Changes to a minibinder against an iron dependent repressor

The target was the N-terminal DNA binding domain of an iron dependent repressor from Bacillota.

Target sequence: MNIHESAEDYLEKILMLQEQKGSVRSIDIAVAMGFSKPSVSVAMKNLRENGYISMDPDGFIKLEQPGMEIAQRIYGRHRKLTAFLWR

Starting binder sequence: NEKEKRLIKLIRAFKDLIQSLILLIIDIFKLIKAIKESKDGSEESKKKVKRKKDNVHYAFLDFLENLKDFIKNLKKNQ

The predicted pose of the binder on its target:
């Protein structure tokens, strides 16, 4: 699958939602991004298979270390761009 | 209007339900395929089976959530 940019967007959104709500499921992501639930389900499956996230038995998402590193890098990039445009 | 908004939500919930069912079925077939391939006994094939079992589990949870959402929207349109 060739959705590198989409994967990074999902990882960043997961981090942001966890900071806002404390817990995140696929439905929270679908609502936040305006995507269909099945599309998000496929994306979460791919992230889990690639080791970027894990899920508990009830479906709550946890960023694994590789996913956290990517999400934090993208979040930092967005902070730099926001600070630049804010000036 | 409110009736049209409720109908649109019901149709969307139905589409999501059907798509999640299709995804679940696909994941079940992928699990069956992985089980057949694991008869060679390799550790890689066994790990793949475990991953495909997890995929079925989460696809089933997604299907159940969409079913709940569809039933909720169906009741709103009665």
């Amino acid at each position: 699958m060739n959705i590198h940019e989409s994967a990074e967007d999902y990882l960043e959104k997961i981090l942001m939602l966890q900071e806002q709500k404390g817990s995140v499921r696929s439905i929270d992501i679908a609502v936040a991004m305006g995507f269909s639930k099945p599309s998000v389900s496929v994306a979460m499956k791919n992230l889990r298979e690639n080791g970027y996230i894990s899920m508990d038995p009830d479906g709550f998402i946890k960023l694994e270390q590789p996913g956290m590193e990517i999400a934090q890098r993208i979040y930092g990039r967005h902070r730099k761009l926001t600070a630049f445009l804010w000036r | 209007n409110e009736k049209e908004k409720r109908l649109i939500k019901l149709i969307r919930a139905f589409k999501d339900l059907i798509q999640s069912l299709i995804l679940l079925i696909i994941d079940i077939f992928k699990l069956i395929k992985a089980i057949k391939e694991s008869k060679d006994g390799s550790e890689e094939s066994k790990k793949k089976v475990k991953r495909k079992k997890d995929n079925v589990h989460y696809a089933f949870l997604d299907f159940l959530e969409n079913l709940k959402d569809f039933i909720k929207n169906l009741k709103k349109n009665q």

All structures and binding effects described here were computed, so they are predictions and not experimental findings.

Round 1. The outcome of Ser20Pro was a large predicted loss of binding. Ser20, in the binder's first helix, had only grazed the target's Pro38, and with proline the complex could not be modelled with confidence. Proline lacks the backbone NH that a helix needs for hydrogen bonding, so it probably distorted the helix facing Pro38.

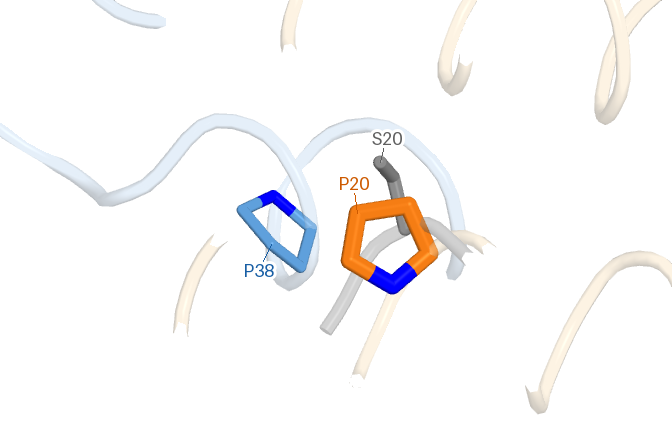
Ser20Pro near the target's Pro38, with the old side chain in gray, the new one in orange and target residues in blue. These views use one predicted model apiece and draw its polar contacts as dashes; the description keeps to bonds found in a majority of the models.

Round 2. Relative to the starting design, Asp54Asn made the predicted interaction weaker. Both side chains at this second-helix position made only glancing contact with the target's Arg48. Asparagine keeps aspartate's shape without its charge, so a loose attraction to the arginine may have been lost.

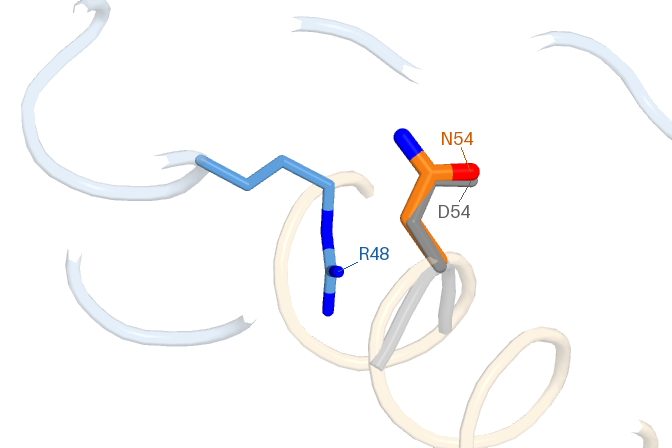
Asp54Asn beside the target's Arg48.

Round 3. Modelling Leu61Ile suggested poorer binding. Leu61, in the second helix, had packed against Asp58 in a target loop, whereas isoleucine merely brushed the target's Pro57, Asp58 and Gly59. The two side chains are the same size, but isoleucine branches closer to the backbone and apparently fitted the loop less snugly.

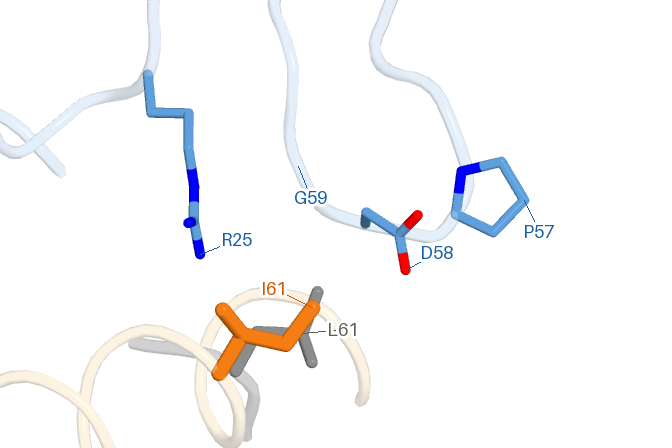
Leu61Ile with the target's Arg25, Pro57, Asp58 and Gly59.

Round 4. The binder carrying Asn66Gln fell far short of the starting design in predicted binding. Asn66, in the second helix, had lightly touched the target's Lys37, and the variant gave no reliable binding arrangement. Glutamine carries the same amide one carbon farther out, which may have been too far, though so faint a contact hardly explained the size of the loss.

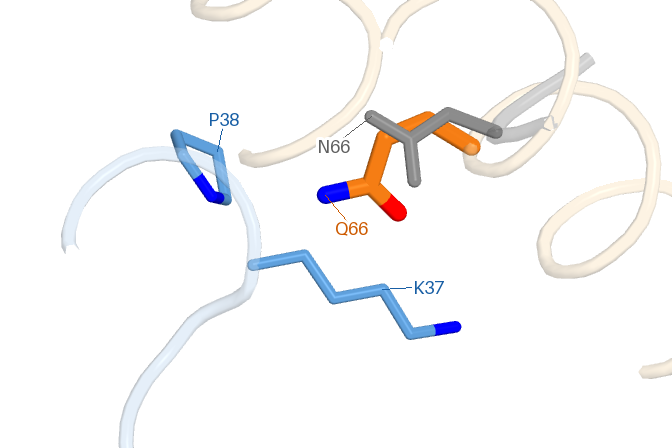
Asn66Gln near the target's Lys37 and Pro38.

Round 5. Once Leu61Tyr was in the sequence, predicted affinity was much lower. In place of leucine's fit against the target's Asp58, there was no dependable model of the complex. The aromatic ring may have been too bulky for the space beside the loop. Together with round 3, this suggested a site sensitive to both size and shape.

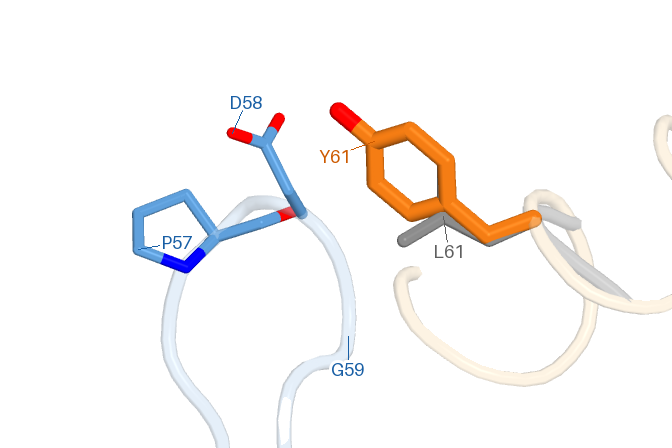
Leu61Tyr, overlaid on the earlier design's pose, with the target's Pro57, Asp58 and Gly59.

Round 6. The computed verdict on Asp16Tyr was that it destabilized binding. Asp16, in the first helix, had rested against the target's Pro38. Tyrosine kept that contact and also reached the target's Ser36, but the binder's Leu23 lost its own contact with Pro38. The larger side chain may have shifted the helix, gaining contact in one place at the expense of packing farther along.

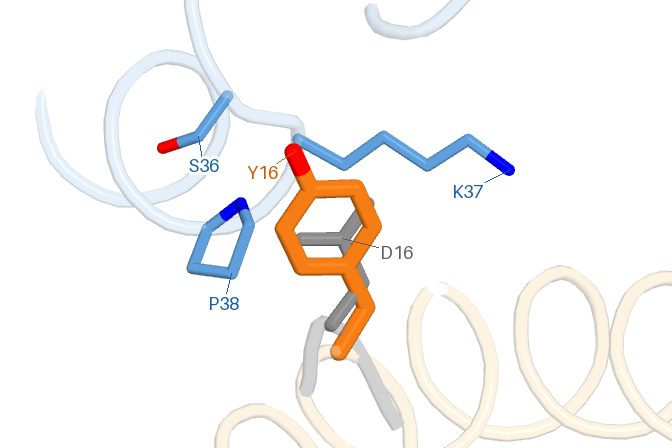
Asp16Tyr with the target's Ser36, Lys37 and Pro38.

Round 7. Asp27Lys resulted in a large loss of predicted binding. Asp27, in the first helix, had formed a salt bridge with the target's Lys45, and the variant could not be placed confidently on the target. Reversing the charge removed that pairing and probably added repulsion, especially as the binder's Lys30 already lay close to Lys45.

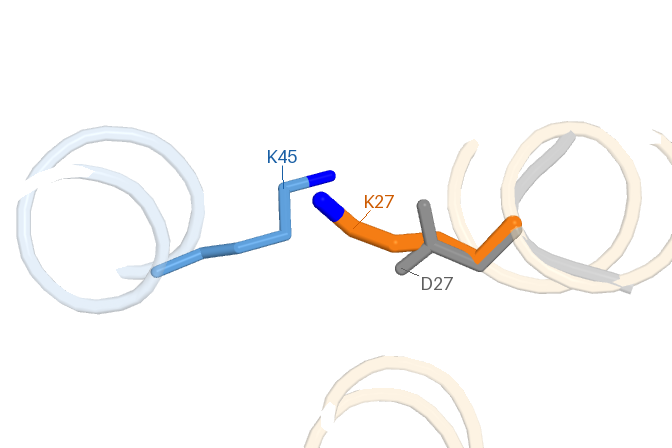
Asp27Lys, overlaid on the earlier design's pose, with the target's Lys45.

Round 8. Compared with the starting design, Asp62Thr made the modelled interaction much weaker. Asp62, in the second helix, had hydrogen bonded to Ser41 on a target helix; with threonine, the placement of the binder became uncertain. Threonine can also form hydrogen bonds, but its uncharged hydroxyl sits closer to the backbone and was probably a poor substitute for the carboxylate.

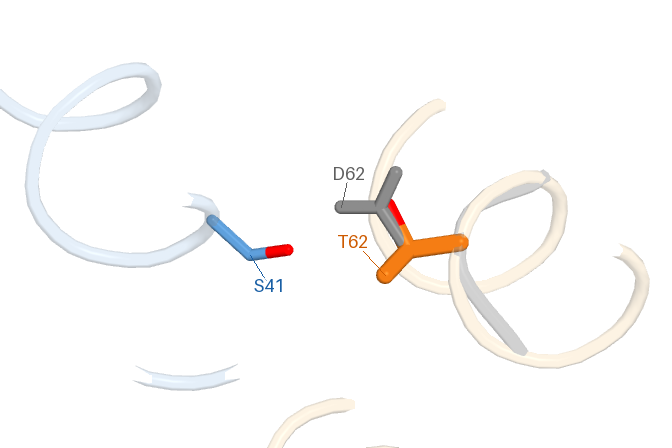
Asp62Thr, overlaid on the earlier design's pose, with the target's Ser41.

Round 9. The prediction for Asn55Gln pointed to far poorer binding. Asn55, in the second helix, had lain against the target's Lys45 and hydrogen bonded to its Arg48 and Glu49. No trustworthy complex emerged with glutamine. Since the amide was unchanged, the added length probably carried it out of register with those partners.

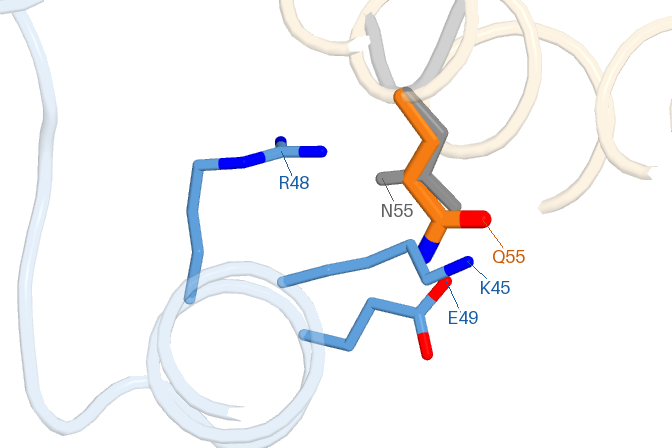
Asn55Gln, overlaid on the earlier design's pose, with the target's Lys45, Arg48 and Glu49.

Round 10. The binder carrying Asn55Asp outperformed the starting design in predicted binding. Aspartate kept the packing against the target's Lys45 and turned the hydrogen bond with Arg48 into a salt bridge. It also put a negative charge near the target's Glu49, where asparagine had made a hydrogen bond, but the gain at Arg48 apparently outweighed that cost. Unlike glutamine, it preserved the original length. This variant became the best design so far.

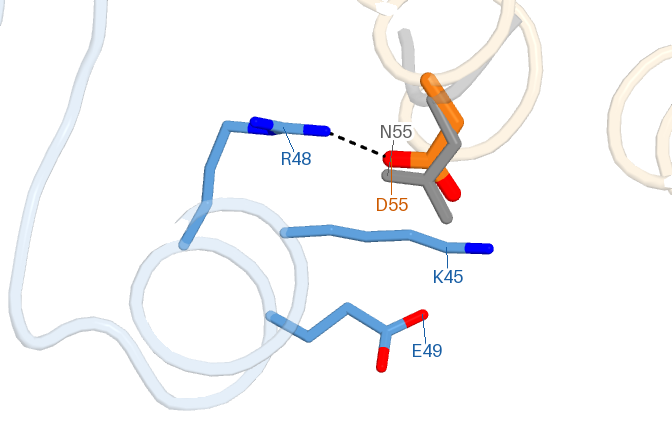
Asn55Asp with the target's Lys45, Arg48 and Glu49.

Round 11. With Asp54Gly added to that design, predicted affinity was lower. Neither residue held a steady contact with the target, and although the binder's Glu65 gained one with the target's Ile27, it evidently did not compensate. Glycine tends to loosen helices. Like asparagine in round 2, it also removed a negative charge, which may have been useful even at a distance.

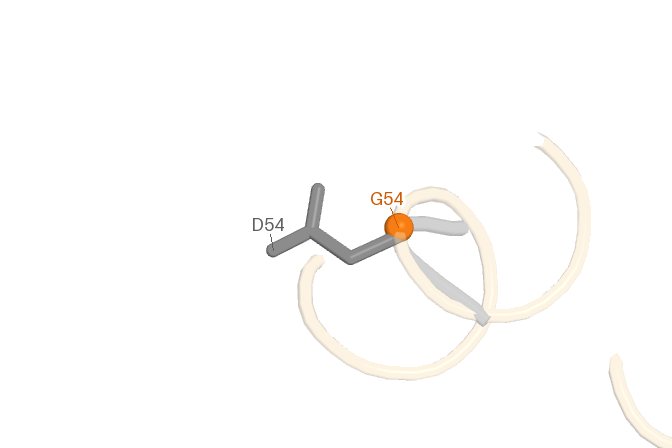
Asp54Gly, with no target residue near enough to be drawn.

Round 12. Asp27Leu was computed to be strongly destabilizing for binding. Leucine could not continue aspartate's salt bridge to the target's Lys45, and the modelling did not settle on a convincing complex. A neutral replacement had now fared very poorly, as the positive one had, suggesting that losing the acidic partner was costly even without a charge reversal.

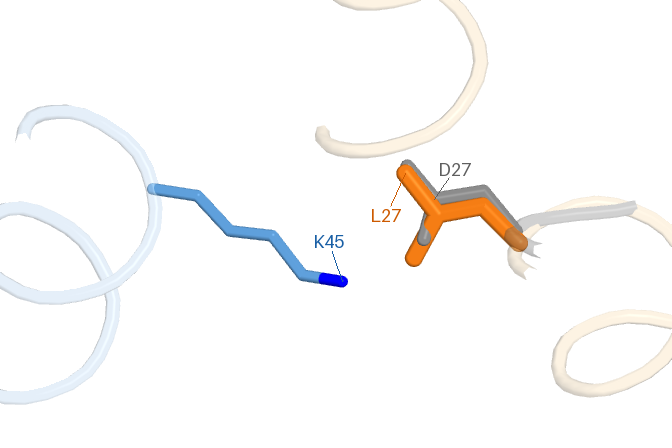
Asp27Leu, overlaid on the earlier design's pose, with the target's Lys45.

Round 13. The outcome of Leu23Phe was a predicted loss of binding. Leu23, in the first helix, had sat against the target's Pro38 and Val42, and phenylalanine met the same residues. The contacts alone therefore did not explain the loss, though a flat, rigid ring may have fitted this small nonpolar patch less well.

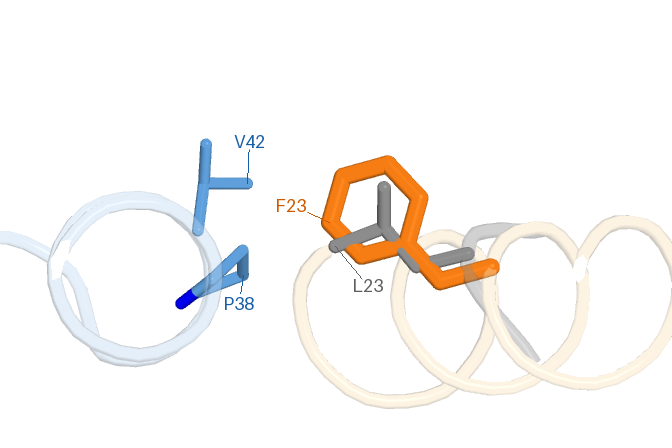
Leu23Phe against the target's Pro38 and Val42.

Round 14. Relative to the best design so far, Tyr58Arg made the predicted interaction much weaker. Tyr58, in the second helix, had packed against the target's Arg48 and Met55 and hydrogen bonded to the backbone of its Met55 and Asp56, linking a target helix and strand. Arginine left the binder without a credible position on the target. It probably could not reproduce the ring's packing, and its charge may have repelled Arg48.

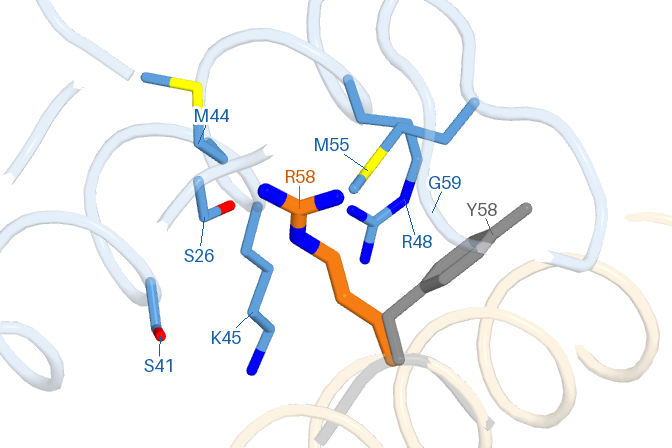
Tyr58Arg, overlaid on the earlier design's pose, among target residues including Lys45, Arg48, Met55 and Gly59.

Round 15. Modelling Ile26Glu suggested better binding. Neither side chain at this first-helix position touched the target consistently, so direct contacts did not account for the gain. Glutamate may have improved the charge balance near the binder's Lys30 and the target's Lys45, but that remained conjecture. The change was carried forward alongside Asn55Asp.

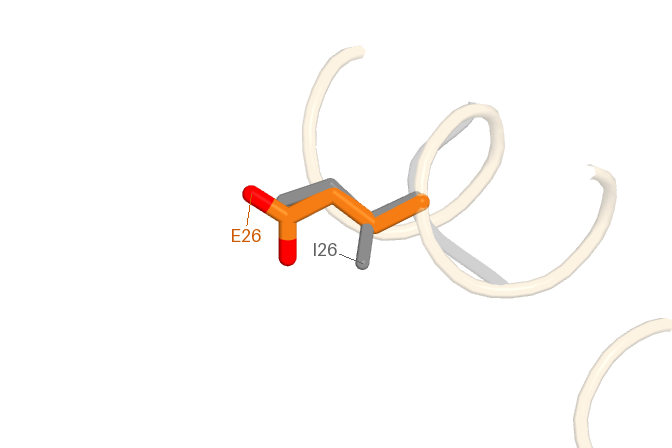
Ile26Glu, with no target residue near enough to be drawn.

Round 16. The binder carrying Asp62Asn fell well below the best design so far in predicted binding. Aspartate had hydrogen bonded to the target's Ser41, while asparagine yielded no reliable model of the bound state. Because asparagine is nearly identical in shape, this result and the threonine of round 8 suggested that the charged carboxylate itself mattered, perhaps as a stronger hydrogen bond acceptor.

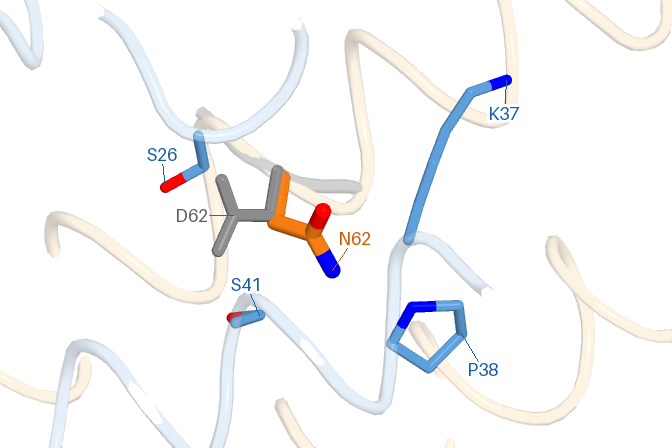
Asp62Asn with the target's Ser26, Lys37, Pro38 and Ser41.

Round 17. Once Arg51Ile was in the sequence, predicted affinity was higher. Arg51, in the second helix, had made no lasting contact with the target, whereas isoleucine packed against Glu49. Even an acidic residue has nonpolar carbons to lean on, and removing a positive charge in the vicinity of the target's Arg48 may also have helped. The change joined Asn55Asp and Ile26Glu in the best design so far.

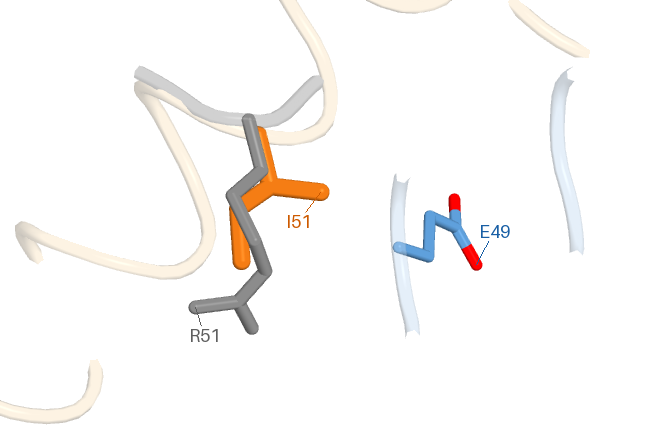
Arg51Ile beside the target's Glu49.

Round 18. The computed verdict on His57Leu was that it strongly destabilized binding. His57, in the binder's second helix, had hydrogen bonded to the backbone of the target's Pro57, and with leucine no bound arrangement was well supported. Leucine's side chain cannot donate a hydrogen bond, so the binder probably lost an anchor on this loop.

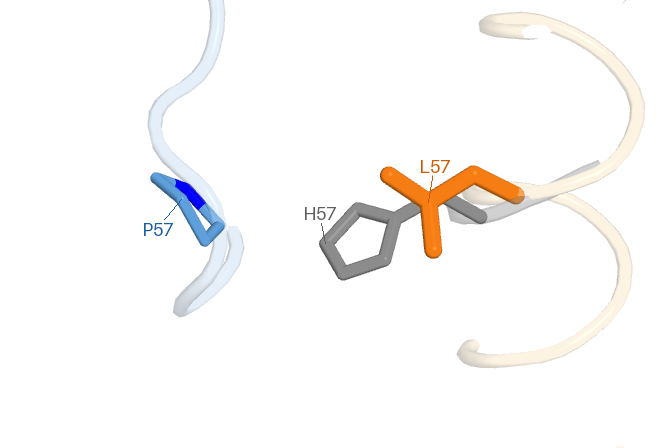
His57Leu beside the target's Pro57.

Round 19. Leu23Tyr resulted in a loss of predicted binding. Tyrosine touched the target's Pro38 and Val42 as leucine had, and the binder's Asp62 gained packing against the target's Ser41, so the contacts did not reveal the cause. Phenylalanine had also lost ground here, which pointed to the aromatic ring more than to tyrosine's hydroxyl.

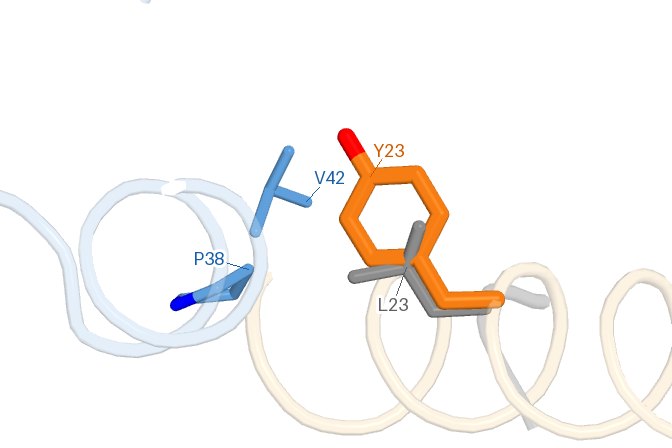
Leu23Tyr against the target's Pro38 and Val42.

The best design overall was the one from round 17, carrying Ile26Glu, Arg51Ile and Asn55Asp. It was predicted to bind far better than the starting design, and its interface was modelled with confidence.

Final binder sequence: NEKEKRLIKLIRAFKDLIQSLILLIEDIFKLIKAIKESKDGSEESKKKVKIKKDDVHYAFLDFLENLKDFIKNLKKNQ

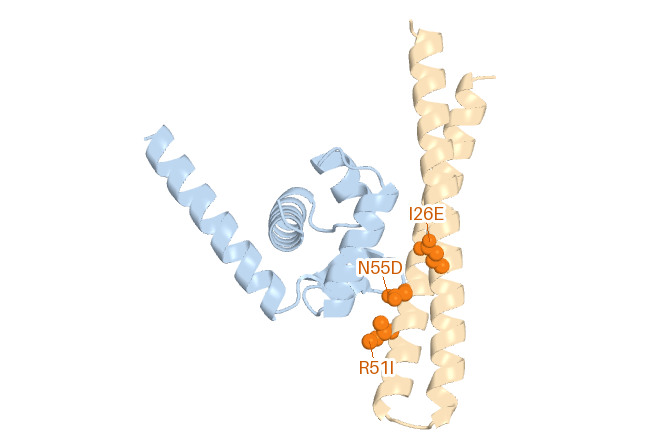
The final complex, with the target in pale blue, the binder in pale orange and the side chains that differ from the start as orange spheres.

Against this target, the predictions favored short acidic side chains facing the helix that runs from Lys37 to Glu49. The binder's Asp27 paired with Lys45, Asp55 with Arg48 and Asp62 with Ser41, and each did better than the alternatives tried. The binder's Asn66 hydrogen bonded to the target's Lys37 in the final model. Salt bridges from the binder's Asp69 to Lys37 and from its Lys52 to Glu49 were present too, but were never varied.

Along the target's strand and loop from Met55 to Gly59, the predictions favored a hydrogen bond donor at binder position 57, tyrosine's ring and hydroxyl at 58, and leucine at 61. The target's Pro38 and Val42 were best served by leucine at binder position 23. At the margins, Ile51, Glu26 and Asp54 were preferred, the last two without a clear explanation from contacts.

The predictions disfavored proline or glycine at the helical positions tried, aromatic rings at binder positions 16, 23 and 61, and lengthening asparagine to glutamine at 55 or 66. They also weighed heavily against removing the carboxylate at 27 or 62, and against a positive charge at 27 or 58, facing the target's Lys45 and Arg48.